The surface the binder comes to cover on this Type VI secretion protein is almost all loop, with a small contribution from a strand. It mixes hydrophobic side chains with polar and charged groups.

Target sequence: MGSPVSLKGHMHVCPKVDPGPRPHIGGPVISTQQSFVTVDGIPIATVGDTCICTGVPTNDGIASGSTIANINGKSIARQGDPCDHGGKLTQGVPWLTFE

Starting antibody Fv: VH: DVQLQESGPGLVKPSQSLSLTCTVTGYSSNSIYAWNWIRQFPGNKLEWMGYIINFSKSKYNPSLKSRISITRDTSKNQFFLQLNSVTTEDTATYYCAITRLFFLYWGQGTLVTVSA VL: DIVLTQSPTIMSVSPGEKVTLTCSASSSVSTYNMYWYQQKPGSSPKVWIYSTSNLFSGVPARFSGSGSGTSYSLTISSMEAEDAASYFCLQTNNHPYTFGGGTKLELK

The two are predicted to dock like this:
């Protein structure tokens, strides 16, 4: 049905490898554009929020999210949603889902 | 910290409706939680009955689907269980519980006996 | 529904013994979605281990959790009197959420 909502601190995986080679690996959502709508005090992630790639100094971003639910005009990010470097969010709140 | 307290009648007659209230304090009122009802039968078996989340979105155990309703009144820090058409098989200790990110935080439980 | 089977129903152990409680699932459960609850008589269940292996705050270090797929366990490295309780596993991988039947752990 819907996919679990991702929060600040939830992980993404990143398949990108920079020259060298330097694998990006992935990492958590480290910055969210809003902090008002929370799950137990932890902000909900939305499209455009920042994820760290622990293998490189550059950050990733959340590329797309829910088609029906948003906060301040930004789609809610969910487990499985794509990130800008070609990876995806891997964690979410199992009991809170949106299509 | 979060406190949950169940209240309601301890005795219900067969074929009637069971109605319980959970009063919740100490949670972040601006946060999203899942608001659950769980029951424990004689013999200690636990059954998840369902939850409601903020925005009136609910999910029920299919075994109870036609009989159960969970509702919430945010203005009173309360949520409610209604179980219709009860039988003696519905005799159990009823718990309300809040899902805090990963895990359930439980009330103290209230025994409801269904008998003529 | 995912059926969780806990065996044995009752386990008696002496102080200091290692205890392993098992929870078998009828289909695969993500390690993220497996939980253990402790319940003492007259009290409601309390979260003990979340996401398979993470101890909840205040849980003694002698407890650990492990498993994957259809096989999960809770281990006490050395049984203490305060550990006597019923232990339930819970899966949140699929709706409906389901509990194991529980294991009552008794001090011999």
């Amino acid at each position: 049905m819907g996919s679990p909502v991702s929060l600040k601190g939830h992980m993404h995986v990143c398949p990108k490898v920079d020259p060298g080679p330097r694998p990006h690996i992935g990492g958590p959502v480290i910055s969210t554009q809003q902090s008002f709508v929370t799950v137990d005090g932890i902000p909900i992630a939305t499209v455009g929020d920042t994820c760290i790639c622990t293998g490189v100094p550059t950050n990733d971003g959340i590329a797309s999210g829910s088609t029906i639910a948003n906060i301040n005009g930004k789609s809610i990010a969910r487990q499985g949603d794509p990130c800008d470097h070609g990876g995806k969010l891997t964690q979410g709140v199992p009991w809170l889902t949106f299509e | 910290d979060v406190q949950l307290q169940e209240s309601g009648p301890g005795l219900v007659k067969p074929s009637q409706s069971l109605s319980l209230t959970c009063t919740v304090t100490g949670y972040s009122s601006n946060s999203i939680y899942a608001w659950n009802w769980i029951r424990q039968f004689p013999g200690n078996k636990l059954e998840w009955m369902g939850y409601i989340i903020n925005f009136s979105k609910s999910k029920y155990n299919p075994s109870l689907k036609s009989r159960i309703s969970i509702t919430r009144d945010t203005s009173k820090n309360q949520f409610f269980l209604q179980l219709n058409s009860v039988t003696t098989e519905d005799t159990a200790t009823y718990y309300c519980a809040i899902t805090r990110l990963f895990f359930l935080y439980w009330g103290q439980g209230t025994l409801v006996t269904v008998s003529a | 529904d995912i059926v969780l089977t806990q065996s044995p129903t009752i386990m008696s152990v002496s102080p200091g013994e290692k205890v392993t409680l098992t929870c078998s699932a009828s289909s695969s459960v993500s390690t993220y979605n497996m939980y253990w609850y402790q319940q003492k008589p007259g009290s409601s269940p309390k979260v003990w281990i979340y996401s398979t292996s993470n101890l909840f705050s205040g849980v003694p270090a002698r407890f650990s959790g492990s498993g994957s797929g259809t096989s999960y366990s809770l281990t006490i490295s050395s049984m203490e009197a305060e550990d006597a309780a019923s232990y339930f596993c819970l899966q949140t991988n699929n709706h409906p959420y389901t509990f194991g039947g529980g294991t009552k752990l008794e001090l011999k």

Every structure and every effect on binding described here is computed, and none is measured. Heavy and light chain residues carry the prefixes H: and L:, while target residues have no prefix. Numbering runs sequentially along each chain, without an antibody scheme. Each variant is built on the template, the best design so far. Initially that is the starting Fv, which has no reliable placement on the target.

## Variant 1: H:R100W, L:Y97R

With H:R100W in CDR-H3 and L:Y97R in CDR-L3, predicted affinity decreases. The pair effectively trades a positive charge and an aromatic ring between the two loops. Neither template nor variant docks convincingly, so there are no contacts to explain the loss.

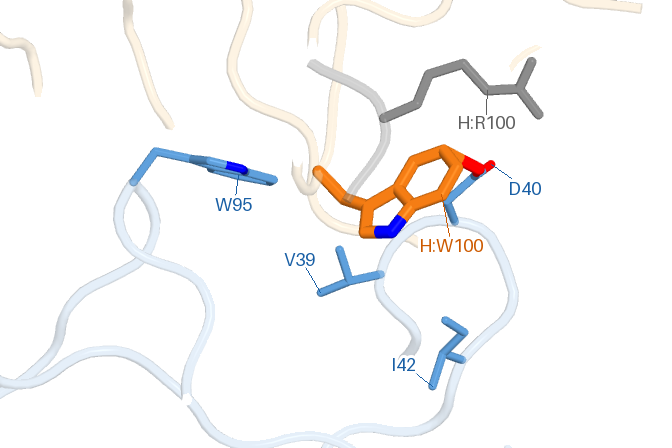
H:R100W near target V39, D40, I42 and W95, with the old side chain gray, the new one orange and target residues blue. Throughout, dashed lines are the polar contacts of just the one model drawn; the text counts only contacts that most of the models share.

## Variant 2: H:T99F, H:R100L

The adjacent CDR-H3 mutations H:T99F and H:R100L are expected to reduce affinity. They replace a small polar residue and a charged one with hydrophobic side chains, but the greasier loop still finds no definite position on the target.

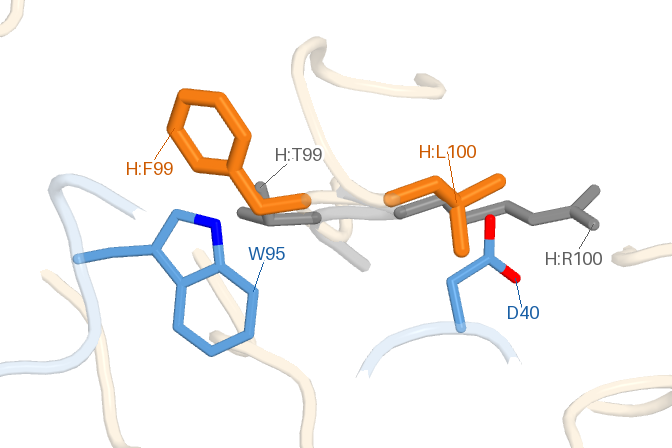
H:T99F and H:R100L with target D40 and W95.

## Variant 3: H:Y51N, H:R100F

Combining H:Y51N in CDR-H2 with H:R100F in CDR-H3 is inferior by the score. One loop gives up a ring for a small amide, while the other gains a ring and loses a charge. The binding mode stays uncertain, and either mutation could be responsible.

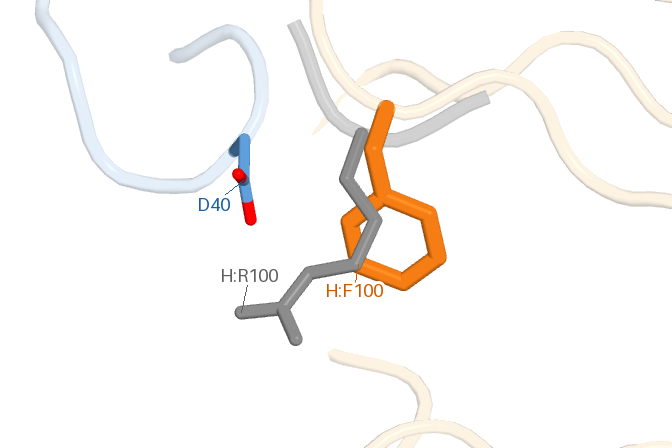
H:R100F beside target D40.

## Variant 4: H:S31D, H:R100Y

Predicted affinity decreases when H:S31D in CDR-H1 accompanies H:R100Y in CDR-H3. Both make the binding site more negative, by adding a carboxylate and removing a guanidinium. Without a dependable pose, an electrostatic explanation is only a guess.

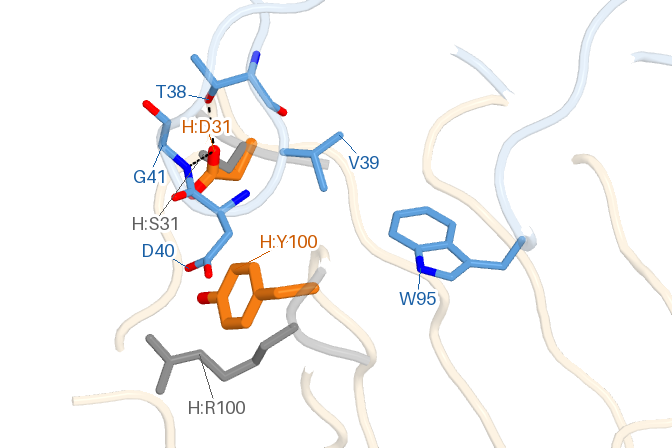
H:S31D and H:R100Y with target T38 to G41 and W95.

## Variant 5: H:R100F, L:Y97I

H:R100F, now paired with L:Y97I in CDR-L3, is expected to reduce affinity. Both new side chains are purely hydrophobic, and the complex remains ill-defined. Every variant lacking H:R100 has so far lost ground, suggesting that the arginine is useful, though each carries a second mutation.

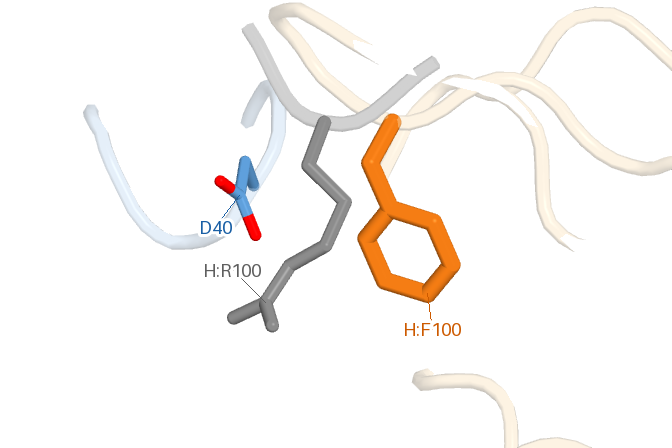
H:R100F in this variant, shown with target D40.

## Variant 6: H:A34V, L:N33V

The variant carrying H:A34V in CDR-H1 and L:N33V in CDR-L1 is inferior by the score. Valine adds branched bulk at the first position and removes a hydrogen-bonding amide at the second. The model cannot place the Fv well enough to show which matters.

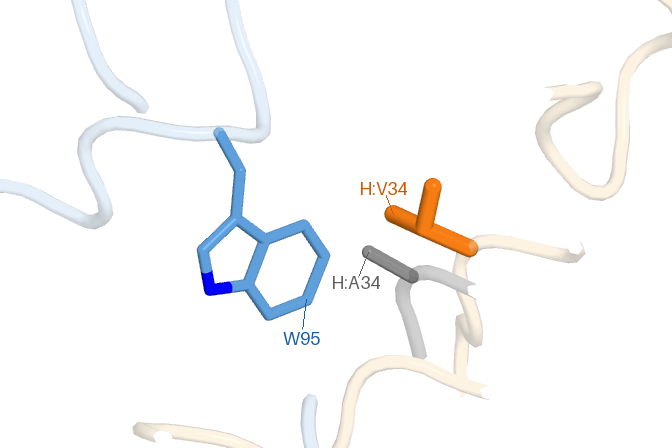
H:A34V with target W95.

## Variant 7: H:I53A, L:Y97M

H:I53A in CDR-H2 and L:Y97M in CDR-L3 together decrease predicted affinity. One trims a hydrophobic side chain to a methyl group, and the other exchanges a rigid ring for a flexible chain. Both could cost packing surface, but there is no trustworthy interface to check.

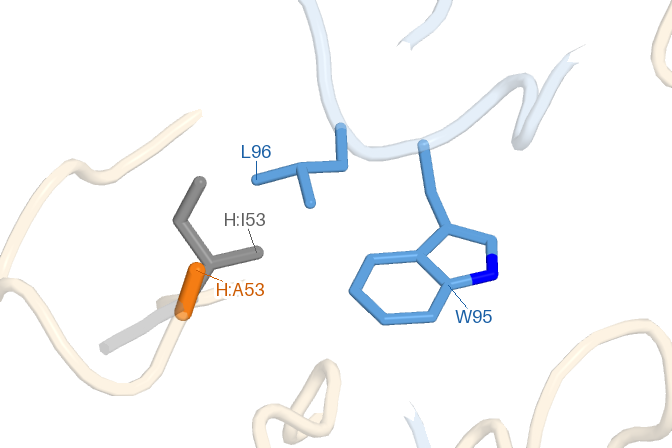
H:I53A with target W95 and L96.

## Variant 8: H:Y33F, L:Y97V

Replacing two tyrosines, through H:Y33F in CDR-H1 and L:Y97V in CDR-L3, is expected to reduce affinity. The first loses only its hydroxyl, the second its whole ring. The docking remains unresolved and offers no explanation.

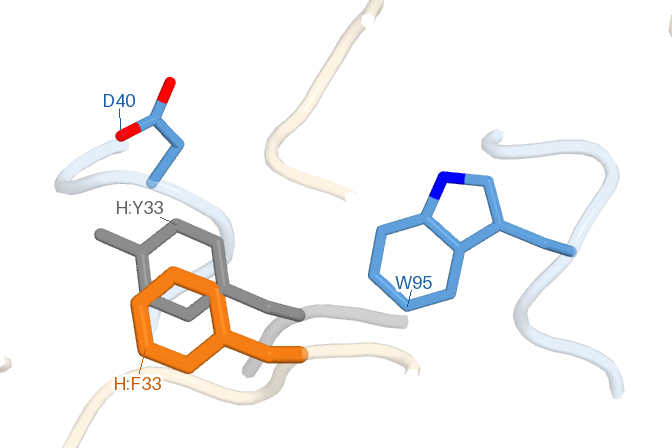
H:Y33F with target D40 and W95.

## Variant 9: H:A34L, H:T99W

With H:A34L in CDR-H1 and H:T99W in CDR-H3, the design is inferior by the score. Both put large side chains where small ones stood, so crowding is plausible, although no settled pose supports it. The starting Fv remains the template.

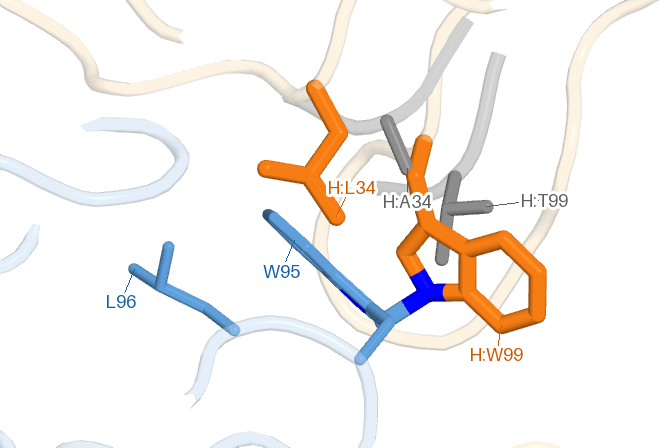
H:A34L and H:T99W with target W95 and L96.

## Variant 10: H:F102Y, L:Y97W

H:F102Y in CDR-H3 and L:Y97W in CDR-L3 greatly improve the modelled interface. The Fv now takes up a well-defined position. H:Y102, which adds a hydroxyl to the old ring, hydrogen-bonds to the target histidine H10, and the broader indole of L:W97 rests against target W95.

Unlike the earlier replacements of L:Y97, tryptophan keeps the position aromatic, which probably suits a tryptophan partner. The credit cannot be divided between the mutations, and both enter the template.

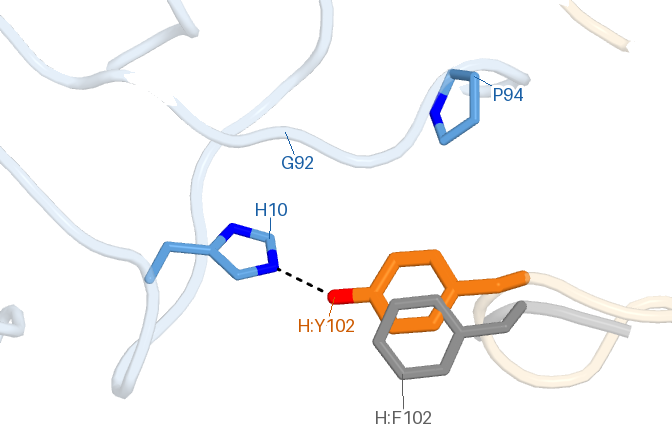
H:F102Y with target H10, G92 and P94.

## Variant 11: H:N30Q, H:R100N

Predicted affinity decreases sharply with H:N30Q in CDR-H1 and H:R100N in CDR-H3. In the template, H:N30 only grazes target T38, whereas H:R100 lies against D40 and forms a salt bridge with it. The variant no longer holds a definite pose. Asparagine is short and neutral, so loss of that charge pair is the likelier cause, though it is not tested alone. Neither mutation is kept.

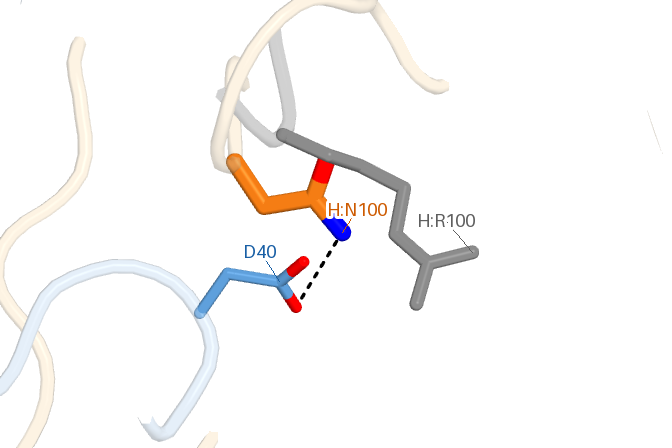
H:R100N with target D40.

## Variant 12: L:Y32F, L:N33Y

The CDR-L1 pair L:Y32F and L:N33Y is expected to enhance affinity. L:F32 still leans on target Q91 but gives up the tyrosine's hydrogen bond to the G92 backbone. Next door, L:N33 hardly reaches P94, while L:Y33 packs against that proline and hydrogen-bonds to Q79. Aromatic rings sit well against proline, and these gains apparently outweigh the lost bond. This becomes the template.

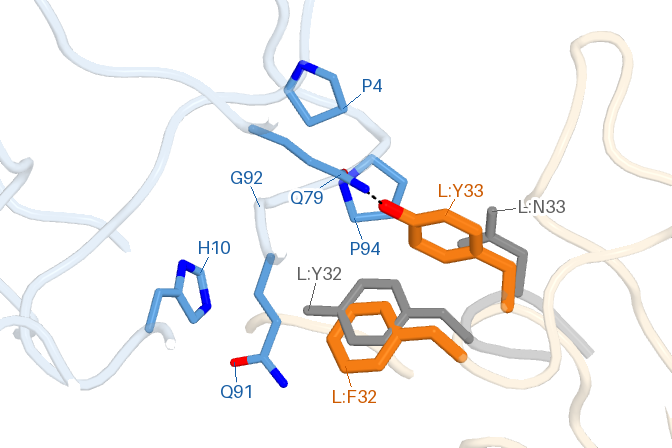
L:Y32F and L:N33Y among target residues including Q79, Q91, G92 and P94.

## Variant 13: H:I32S, L:S30N

Introducing H:I32S in CDR-H1 and L:S30N in CDR-L1 gives a design that is superior by the score. L:S30 has no persistent partner, whereas the longer L:N30 hydrogen-bonds to the backbone of target T90. H:I32 contacts V39, W95 and L96 and makes main-chain hydrogen bonds with T38 and D40, but H:S32 retains only the W95 contact.

Elsewhere, H:Y33 loses a hydrogen bond to D40, while H:Y102 gains packing against H10 and L:W97 against P94. The Fv may be settling differently, but with such losses the contacts do not fully explain the gain. Both mutations are carried forward.

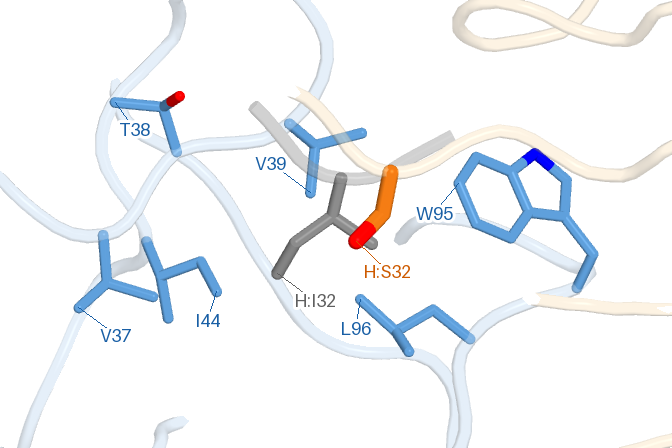
H:I32S among target residues including T38, V39, W95 and L96.

## Variant 14: H:A34V, H:I53V

The modelled interface deteriorates severely with H:A34V in CDR-H1 and H:I53V in CDR-H2. Both original residues touch target W95, and the variant cannot be placed with confidence. Valine may crowd the indole where it replaces alanine and leave a gap where it replaces isoleucine. That reading fits variants 6, 7 and 9, although none isolates either position. The template is unchanged.

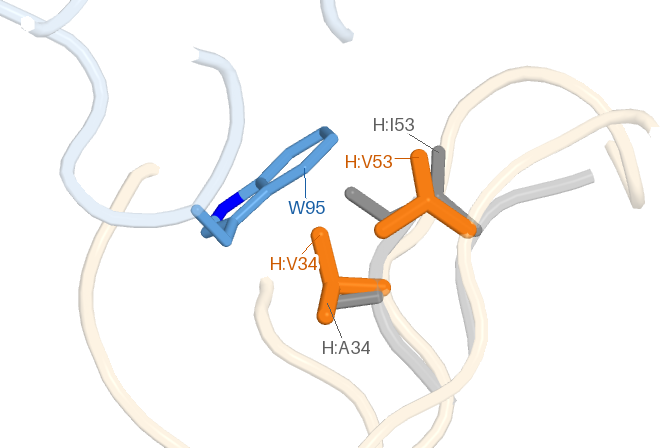
H:A34V and H:I53V near target W95, with the variant laid onto the template's pose.

## Variant 15: H:F55Y, L:Y33N

H:F55Y in CDR-H2, together with the CDR-L1 reversion L:Y33N, is expected to reduce affinity greatly. Neither ring at H:55 makes lasting contact with the target. L:Y33, however, by now packs against Q79 and P94 and hydrogen-bonds to Q79 and the G92 backbone. Asparagine merely brushes P94, and H:Y102 also loses its packing against H10. Read alongside variant 12, this points to the light-chain tyrosine as the important residue. The variant is discarded.

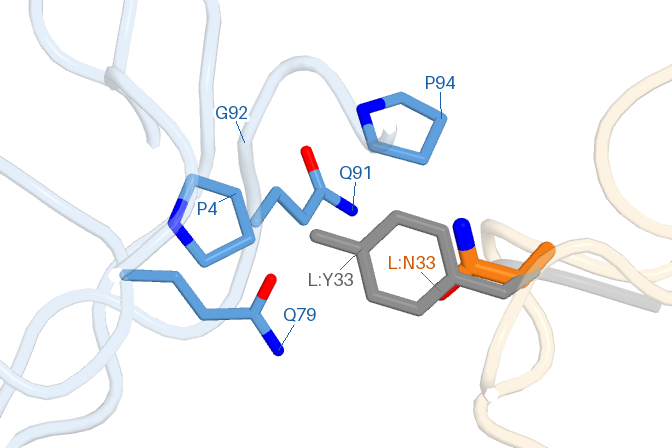
L:Y33N with target P4, Q79, Q91, G92 and P94.

## Variant 16: H:S31T, H:K59V

Predicted affinity increases with H:S31T in CDR-H1 and H:K59V in CDR-H2. H:S31 only skims target T38, D40 and G41. Threonine keeps the hydroxyl and adds a methyl group, and H:T31 both sits against D40 and hydrogen-bonds to its backbone. Meanwhile, H:Y102 shifts its packing from H10 to P94.

H:59 has no consistent target contact before or after, so threonine offers the more direct explanation, though removing the lysine's charge could also contribute. Both mutations are kept.

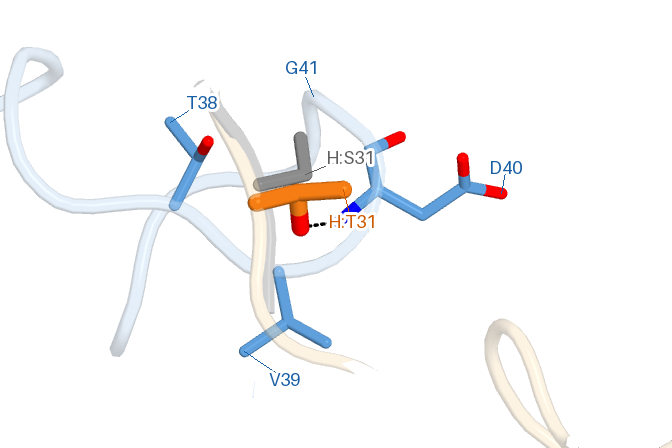
H:S31T with target T38, V39, D40 and G41.

## The resulting design

Variant 16 is the best overall, far superior to the start by the score and with a confidently predicted interface. It carries H:S31T, H:I32S, H:K59V, H:F102Y, L:S30N, L:Y32F, L:N33Y and L:Y97W.

Final sequence: VH: DVQLQESGPGLVKPSQSLSLTCTVTGYSSNTSYAWNWIRQFPGNKLEWMGYIINFSKSVYNPSLKSRISITRDTSKNQFFLQLNSVTTEDTATYYCAITRLYFLYWGQGTLVTVSA VL: DIVLTQSPTIMSVSPGEKVTLTCSASSSVNTFYMYWYQQKPGSSPKVWIYSTSNLFSGVPARFSGSGSGTSYSLTISSMEAEDAASYFCLQTNNHPWTFGGGTKLELK

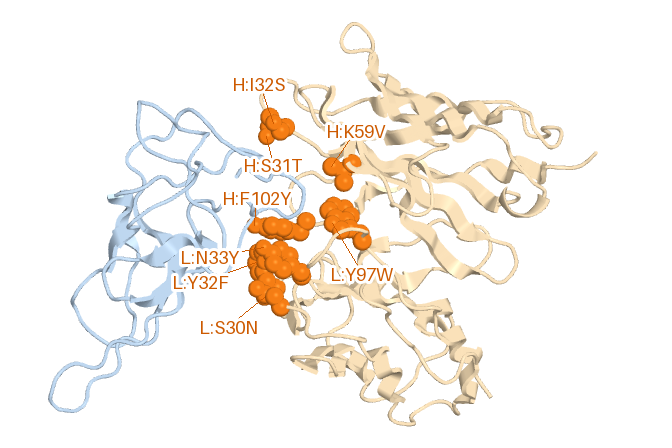
The whole final complex, with the target pale blue, the binder pale orange and side chains that differ from the start as orange spheres.

## What this target wants

The predictions favor a close fit around target P94 and W95. A tryptophan at L:97 touches both, while H:S32, H:A34, H:Y51, H:I53 and H:T99 surround W95 and the H:L101 backbone hydrogen-bonds to it. Shape seems to matter more than added hydrophobicity, with a small residue preferred at H:34 and isoleucine at H:53.

Around this centre, they favor side chains that both pack and make polar contacts. Tyrosines at H:102 and L:33 lie against P94 while hydrogen-bonding to H10 and Q79 respectively. Target D40 is met by a positive arginine at H:100 and a threonine at H:31, and an asparagine at L:30 reaches the T90 backbone.

They argue against replacing H:R100, enlarging H:A34 or H:T99, shortening H:I53, or removing the ring at L:33 or L:97. Because all mutations come in pairs, each single-position preference remains an inference.